# Side-chain swaps in a minibinder against alpha-ribazole phosphatase

The binder covers a surface of alpha-ribazole phosphatase from Brachymonas denitrificans that is built mostly from helices and loops, with tryptophans and other nonpolar residues lying among charged side chains.

Target sequence: MMPHTPITPHWWLLRHAAPLVQEGVCYGQLDVSADIEGTHHAALNFSRFVQSRHAAQGGTRIRLLASPLQRCLQLARTVERQLLQKGLHCQLQTDERLMEMDFGDWEGQPWDNVSRKEWDDWMADFAGYEVGRRGESLAQMIARVQQARQEQAPAEPGEWIVWVTHAGVIKALELLGQGLSASDITSPRQWPQASCTYGQWLAAPLSLGSASV

Starting binder, 93 residues: MKKKVDASKMSDKEFDEFLKKSKILENNVIAEILKAGRKEAKSSKDEDSELIVYVDEDENGNITVRIGGKAAENPAFEKEYRKIYIKQAKLLQ

Predicted starting complex, target first:
């Protein structure tokens, strides 16, 4: 008996709605809320997408994994409620590895407050510099995102997995989908320039971890 | 493998070759900053408005670039290089 098609998880990335933060301010892991109406619209639109692309084709199960930051968790809870109301089996869990990059002491301040020395140090060691003194490096953030990906697998064929997360995590996954690892990132040129729009989603550009060898 | 050049005294061809040979083009942010600084230095009527570029390559091939000279202290250049850095940082959140 040979499978003719490997079971491919349907893995989606849903970005939180616009954060309630002043333009030009670094926020990272600060627990700022998202726009309430934007969050409602994102949840409604995504739930309709699930109905039309998953449930309409016989799909019954969805697993939501959300950043614990409120702008993501509020969206995830709203999606969960709407999918349950549509009769889908939906489970929600949080994972700290889906949080946005930690910018340390830069968080809550205008980007203009970052010193020239800090900018120069970061650009000189783009992947390895720990921003904001006590924040993460890009390499550290990519590593935790990769760990989270590798530890996920669908419980059964056809289950959708949805990450409710942030732009930095989505871009890290795009880099990983290009076949790059954290150790391969040596310059800003390699960082994705395009952003998923607030409250929108995309298919993940690579596979989740596999339970098979 | 240290290098020091006055980018404000180079022709456009010499500057392009310098960026290529020193691998500065591999870092788009640094390359953009140097181009902005050289443009500012060359447009200055002050003959002492030099843009000095220091390039240091370590044993692993990592490139460190520092900028000096009077042009590097110009407020117009500071405004431009901060725009470049902030644009890059916003791509991360």
């Amino acid at each position: 008996m040979m499978p003719h098609t490997p079971i491919t998880p349907h893995w989606w990335l849903l970005r939180h709605a616009a954060p309630l933060v002043q333009e030009g301010v670094c926020y990272g892991q600060l627990d700022v809320s998202a726009d309430i109406e934007g969050t409602h619209h994102a949840a409604l639109n995504f739930s309709r997408f699930v109905q039309s692309r998953h449930a309409a084709q016989g799909g019954t199960r969805i697993r939501l994994l959300a950043s614990p930051l409120q702008r993501c968790l509020q969206l995830a809870r709203t999606v969960e409620r709407q999918l349950l109301q549509k009769g889908l089996h939906c489970q929600l869990q949080t994972d700290e590895r889906l949080m946005e990059m930690d910018f340390g002491d830069w968080e809550g301040q205008p980007w203009d407050n970052v010193s020239r020395k800090e900018w120069d140090d970061w650009m000189a060691d783009f992947a390895g510099y720990e921003v904001g003194r006590r924040g993460e490096s890009l390499a550290q953030m990519i590593a935790r995102v990769q760990q989270a990906r590798q530890e996920q697998a669908p419980a059964e064929p056809g289950e959708w997995i949805v990450w409710v997360t942030h732009a930095g995590v989505i871009k890290a996954l795009e880099l990983l989908g290009q076949g790059l690892s954290a150790s391969d990132i040596t310059s800003p040129r390699q960082w994705p320039q395009a952003s998923c729009t607030y409250g929108q989603w995309l298919a993940a550009p690579l596979s989740l971890g596999s339970a098979s060898v | 493998m240290k290098k020091k050049v006055d980018a404000s005294k180079m022709s456009d061809k010499e500057f392009d070759e310098f960026l290529k040979k020193s691998k500065i083009l591999e870092n788009n942010v640094i390359a953009e900053i140097l181009k902005a600084g050289r443009k500012e230095a060359k447009s200055s009527k002050d003959e002492d408005s030099e843009l000095i570029v220091y390039v240091d390559e370590d044993e692993n091939g990592n490139i460190t670039v520092r900028i000096g000279g009077k042009a590097a202290e110009n407020p117009a250049f500071e405004k431009e290089y901060r725009k470049i850095y902030i644009k890059q940082a916003k791509l991360l959140q």

In the starting model, the binder's third helix runs along target Trp111, Trp119, Trp122 and Met123, while binder residues 25 to 29 meet the target around Ser187, Pro188 and Arg189. All structures and outcomes here are computed, with effects on binding inferred from how the modelled interfaces score, and none is measured. Each design is made from, and compared with, the best one so far, called the parent sequence.

## A72D

The swap A72D is predicted to boost binding greatly. Binder Ala72, in a loop, reaches target Arg116 only through a backbone hydrogen bond, whereas aspartate forms a salt bridge with it. Pairing a negative side chain with this positive one is the likely source of the gain. The design becomes the parent sequence.

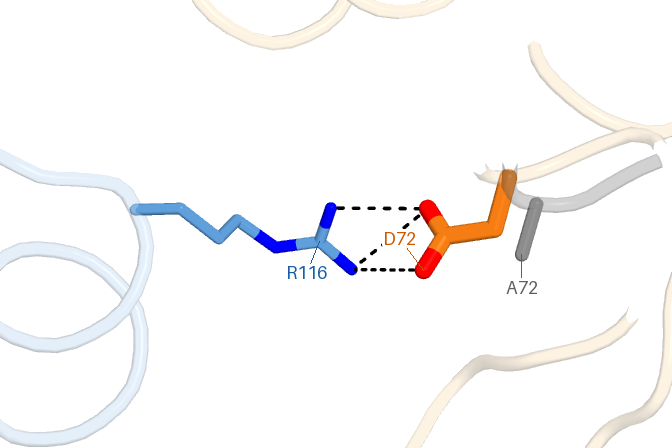
A72D beside target Arg116, with the old side chain gray, the new one orange and the target's residues blue. The close-ups each come from a single predicted structure, whose polar contacts are dashed; the text follows the consensus of the predictions, so the two can differ.

## E26I

With E26I, the design scores far below the parent sequence. Binder Glu26, a loop residue, makes a backbone hydrogen bond to target Ser187, but isoleucine keeps no lasting contact. Since the lost bond belongs to the main chain, the branched, nonpolar side chain may act by changing how the loop lies. New contacts from binder Glu78, Tyr81 and Ile86 do not compensate, and Glu26 stays.

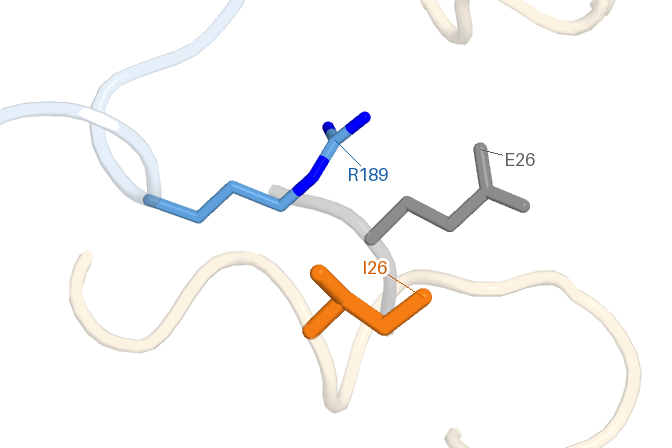
E26I, shown with target Arg189.

## A89M

The calculation strongly disfavors A89M. Binder Ala89, in the third helix, nestles against target Trp111, Trp119 and Trp122, and with methionine the binder can no longer be placed reliably. The space among these rings probably suits a methyl group and cannot take a long side chain. Alanine is retained.

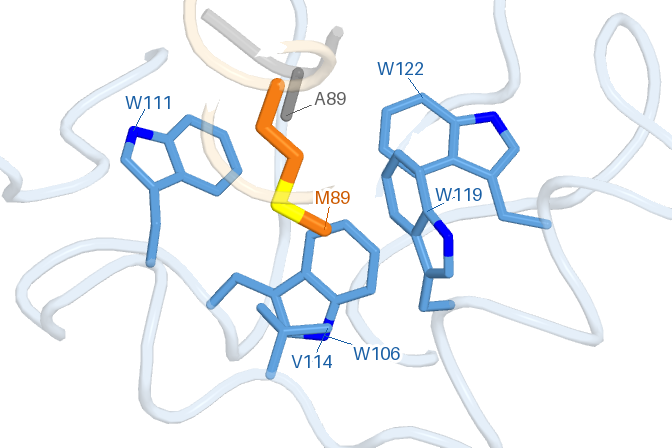
A89M among target Trp106, Trp111, Val114, Trp119 and Trp122.

## L91I and L92D

Together, L91I and L92D are predicted to be highly deleterious. Near the end of the third helix, binder Leu91 makes backbone hydrogen bonds to target Lys171 and Trp191 and touches Gln193, while binder Leu92 rests against target Trp122, Leu138 and Trp191. The variant yields no trustworthy arrangement of the complex. Burying a charge at position 92 would plausibly be costly, but the swaps cannot be judged separately, and neither is kept.

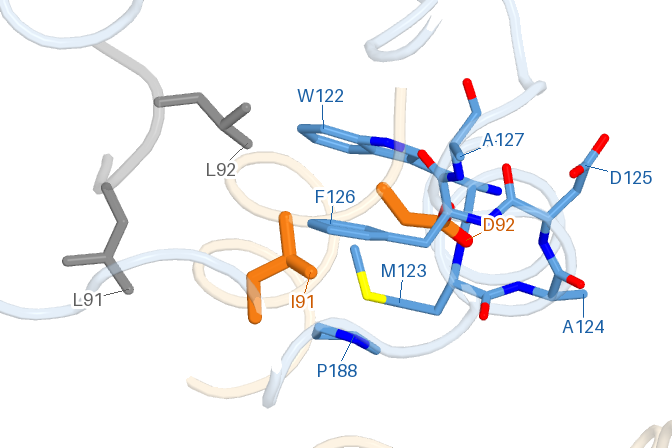
L91I and L92D laid onto the earlier design's pose, with target residues including Trp122, Met123, Phe126 and Pro188.

## R82Y

R82Y is predicted to diminish binding sharply. From the third helix, binder Arg82 donates hydrogen bonds to the backbone of target Asp112 and Val114. With tyrosine, the binder's position becomes uncertain. A rigid ring with a lone hydroxyl probably cannot replace arginine's flexible reach and multiple donors, and the swap is discarded.

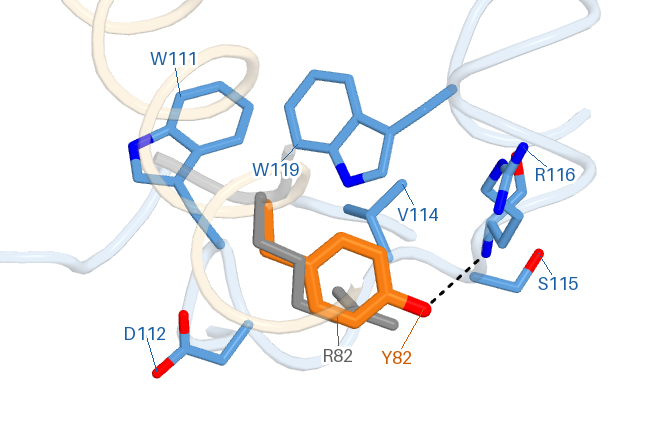
R82Y near target Trp111, Asp112, Val114 and Arg116.

## I67T and D72V

The design carrying I67T and D72V scores far below the parent sequence. Binder Ile67, in the third strand, only grazes target Arg116, while binder Asp72 forms the salt bridge to it. No dependable model of the complex emerges after the swaps. Valine cannot pair with a charge, which is a reasonable explanation, although threonine may contribute too. Both are dropped.

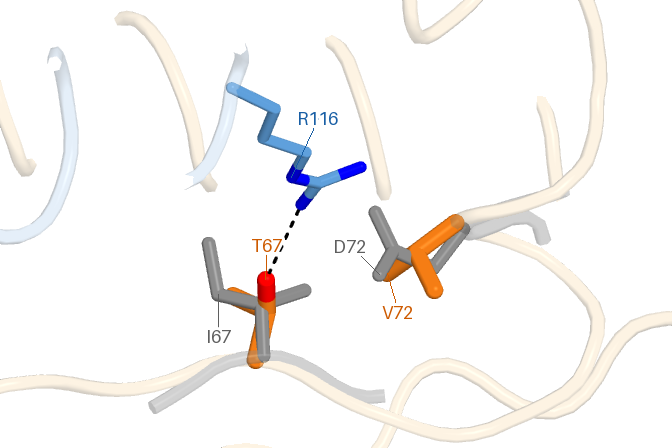
I67T and D72V, shown with target Arg116.

## L25E

L25E is predicted to be neutral. Binder residue 25, in a loop, makes a backbone hydrogen bond to target Arg189 as either leucine or glutamate, which suggests that its side chain matters little. Binder Ile30 gains contact with target Met123 without evident benefit. The parent sequence keeps Leu25.

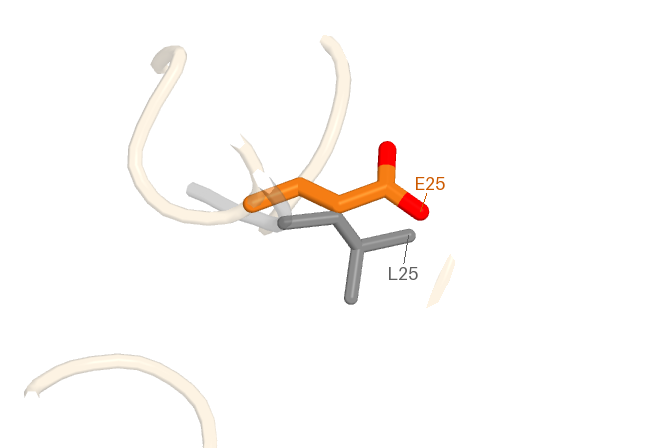
L25E, with no target residue close enough to be drawn.

## L91D

On its own, L91D is predicted to be very harmful. Aspartate preserves the binder's backbone hydrogen bond to target Lys171, but loses leucine's bond to Trp191 and its contact with Gln193. Leucine may help seat the end of the helix, where a short, charged residue of low helical propensity does so poorly. Leu91 remains.

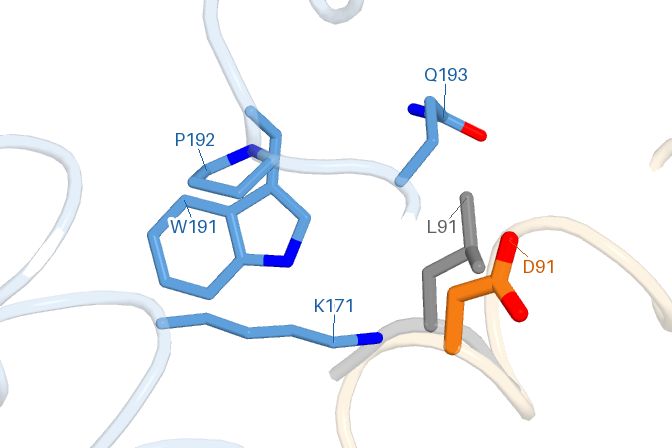
L91D beside target Lys171, Trp191, Pro192 and Gln193.

## L92F

The calculation favors L92F. Binder Phe92 keeps leucine's contacts with target Trp122, Leu138 and Trp191 and also reaches Met101, Phe103 and Phe126. The larger ring appears to fill this nonpolar, largely aromatic pocket more completely. Next to it, binder Gln93 gains a hydrogen bond to the backbone of target Val25. This design, with Asp72 and Phe92, becomes the parent sequence.

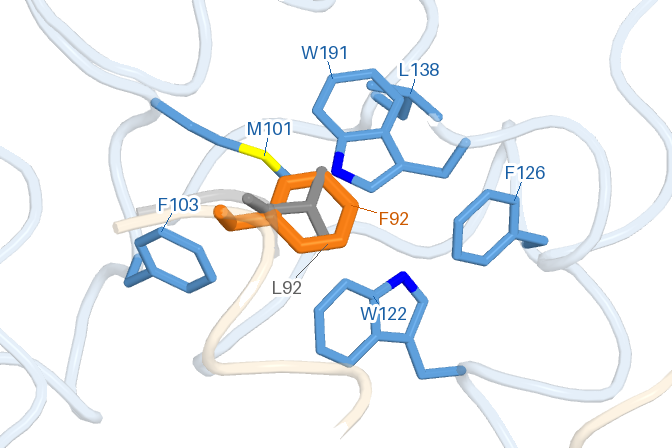
L92F among target Met101, Phe103, Trp122, Phe126, Leu138 and Trp191.

## Y85I and F92W

Combining Y85I with F92W is predicted to diminish binding. Binder Tyr85, in the third helix, lies against target Trp119 and Met123 and hydrogen-bonds to Asp120. Isoleucine touches Trp119 and Trp122 and has no hydroxyl for that bond. Binder Trp92 keeps the pocket contacts except the one with target Met101.

Elsewhere, binder Asn27, Asn28 and Tyr81 lose hydrogen bonds, although some new contacts form. Either the missing hydroxyl or the bulkier ring could be responsible, and neither swap is carried forward.

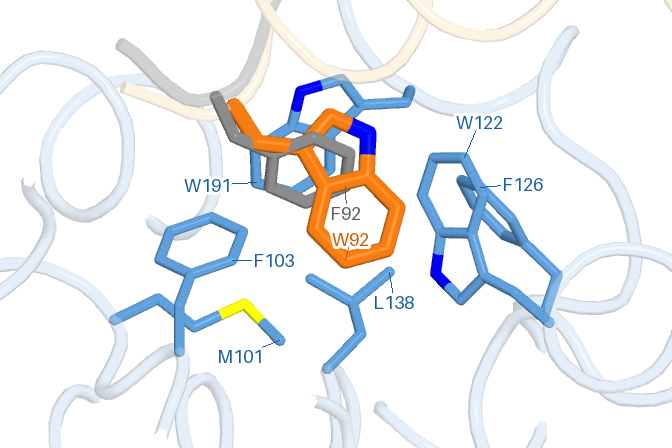
F92W among target Met101, Phe103, Trp122, Phe126, Leu138 and Trp191.

## I86F

I86F scores below the parent sequence. Binder Ile86, in the third helix, contacts target Trp111 and Trp119, whereas phenylalanine contacts Trp111 and Gly24. Binder Arg82 also loses its bond to target Val114, and binder Tyr85 and Gln88 lose touch with target Met123 and Pro188, respectively. The ring may shift the helix enough to loosen its neighbors in this setting. The parent sequence is unchanged.

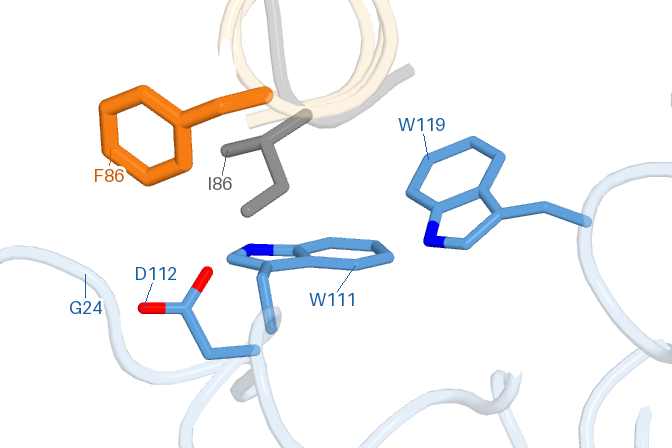
I86F near target Gly24, Trp111, Asp112 and Trp119.

## Q88M and A89S

The pair Q88M and A89S is strongly disfavored by the calculation. In the third helix, binder Met88 keeps glutamine's contacts with target Met123 and Pro188 and adds Trp119 and Trp122. Binder Ser89 retains target Trp111 and Trp119 but loses Trp122, and binder Ile86 loses Trp119. A hydroxyl may be unwelcome among the tryptophans, or methionine may crowd them. The wider reach at position 88 does not translate into a better design, and both swaps are set aside.

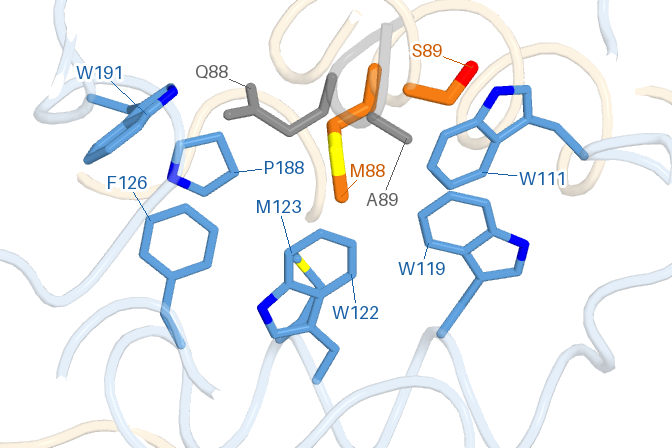
Q88M and A89S with target residues including Trp111, Trp119, Trp122, Met123 and Pro188.

## Q88Y

A large loss of binding is predicted for Q88Y. Binder Gln88 sits against target Met123 and Pro188, while tyrosine leans toward Pro188 and Arg189. Binder Leu25 and Asn28 lose their hydrogen bonds to target Arg189, and binder Asn27 leaves Pro188. The ring seems to intrude where that part of the binder meets the target, so glutamine stays.

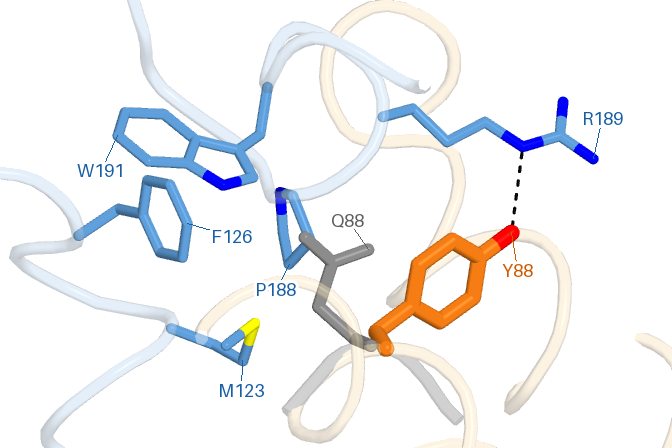
Q88Y near target Met123, Phe126, Pro188, Arg189 and Trp191.

## N28Y and D72E

N28Y together with D72E is predicted to be strongly deleterious. Binder Asn28, in the second helix, hydrogen-bonds to the backbone of target Arg189. Tyrosine touches Pro188 and Arg189 but lacks that bond. Binder Glu72 preserves the salt bridge to target Arg116, though binder Tyr81 loses its hydrogen bond to the same arginine, and binder Leu91 and Phe92 lose contact with target Trp191 and Met101, respectively. The missing asparagine bond and the longer acid are both possible causes, and neither swap is adopted.

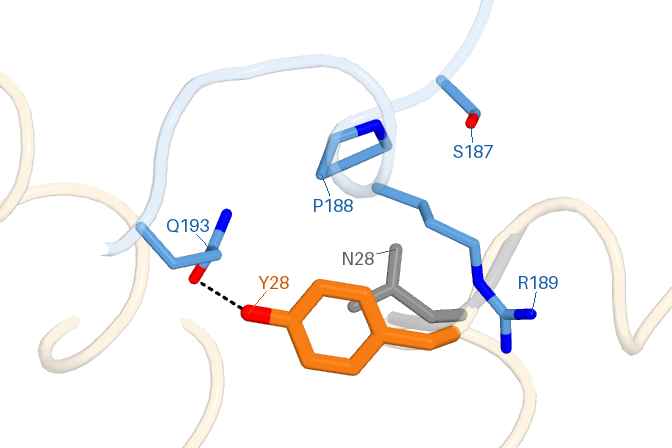
N28Y beside target Ser187, Pro188, Arg189 and Gln193.

## I30M and I86F

Made together, I30M and I86F are predicted to be beneficial. Binder Ile30, in the second helix, only brushes target Met123, whereas the longer methionine lies against Asp120. Binder Phe86 trades isoleucine's contacts with target Trp111 and Trp119 for one with Gly24. Binder Asn27, Tyr85 and Gln88 gain contact with target Met123, Arg116 and Trp119, respectively, while binder Asn27 leaves Pro188, and binder Tyr81 and Arg82 lose hydrogen bonds.

Because I86F alone scores below the same parent sequence, Met30 makes the difference when Phe86 is present, perhaps by helping the helices settle against the target. I30M is not tested alone, so whether Phe86 contributes is unknown. Both swaps are kept.

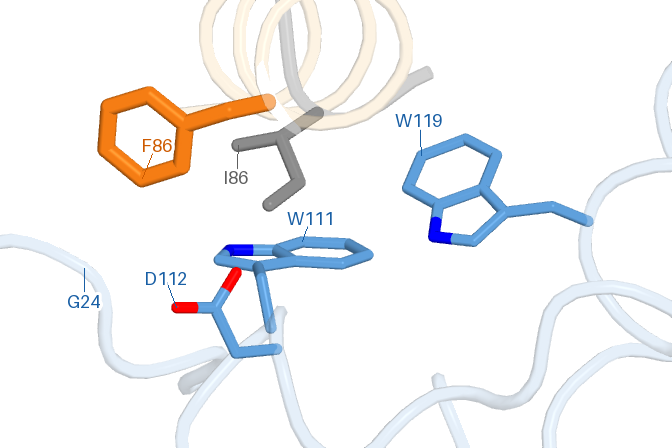
I86F shown with target Gly24, Trp111, Asp112 and Trp119.

## The resulting binder

The best design overall carries I30M, A72D, I86F and L92F. It scores far above the starting binder, and its interface is predicted with confidence.

Final sequence: MKKKVDASKMSDKEFDEFLKKSKILENNVMAEILKAGRKEAKSSKDEDSELIVYVDEDENGNITVRIGGKADENPAFEKEYRKIYFKQAKLFQ

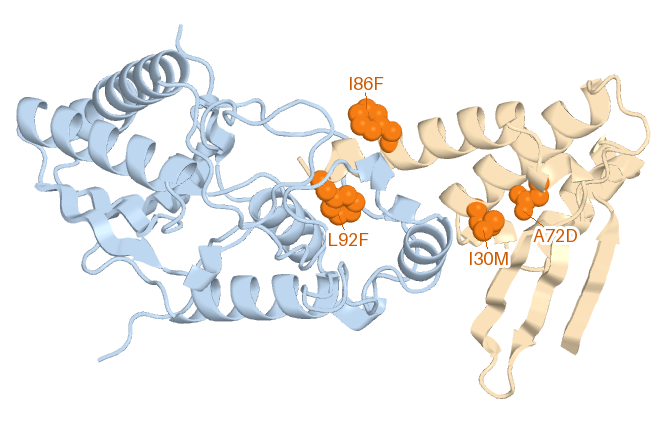
The whole final complex, with the target pale blue, the binder pale orange and side chains that differ from the start as orange spheres.

## What the target wants from a binder

The predictions favor an acid at binder position 72, with aspartate the best supported, to pair with target Arg116. They favor phenylalanine at 92 to fill the pocket lined by target Phe103, Trp122, Phe126, Leu138 and Trp191. Along the third helix, they favor Arg82 as a donor to the target backbone, Gln88, a small Ala89 against the tryptophans, and Leu91 near target Lys171 and Trp191.

Outside that helix, the predictions favor keeping binder Glu26, while position 25 accepts either leucine or glutamate. Binder Asn28 and Tyr85 supply hydrogen bonds to target Arg189 and Asp120 and appear worth keeping, although each is changed only alongside another swap. Met30 is favored in combination with Phe86.

The swaps to avoid, by these calculations, are isoleucine at 26, tyrosine at 82 or 88, methionine at 89, aspartate at 91 and phenylalanine at 86 on its own. Removing the charge at 72 or introducing one at 92 also looks unfavorable, on the weaker evidence of paired swaps.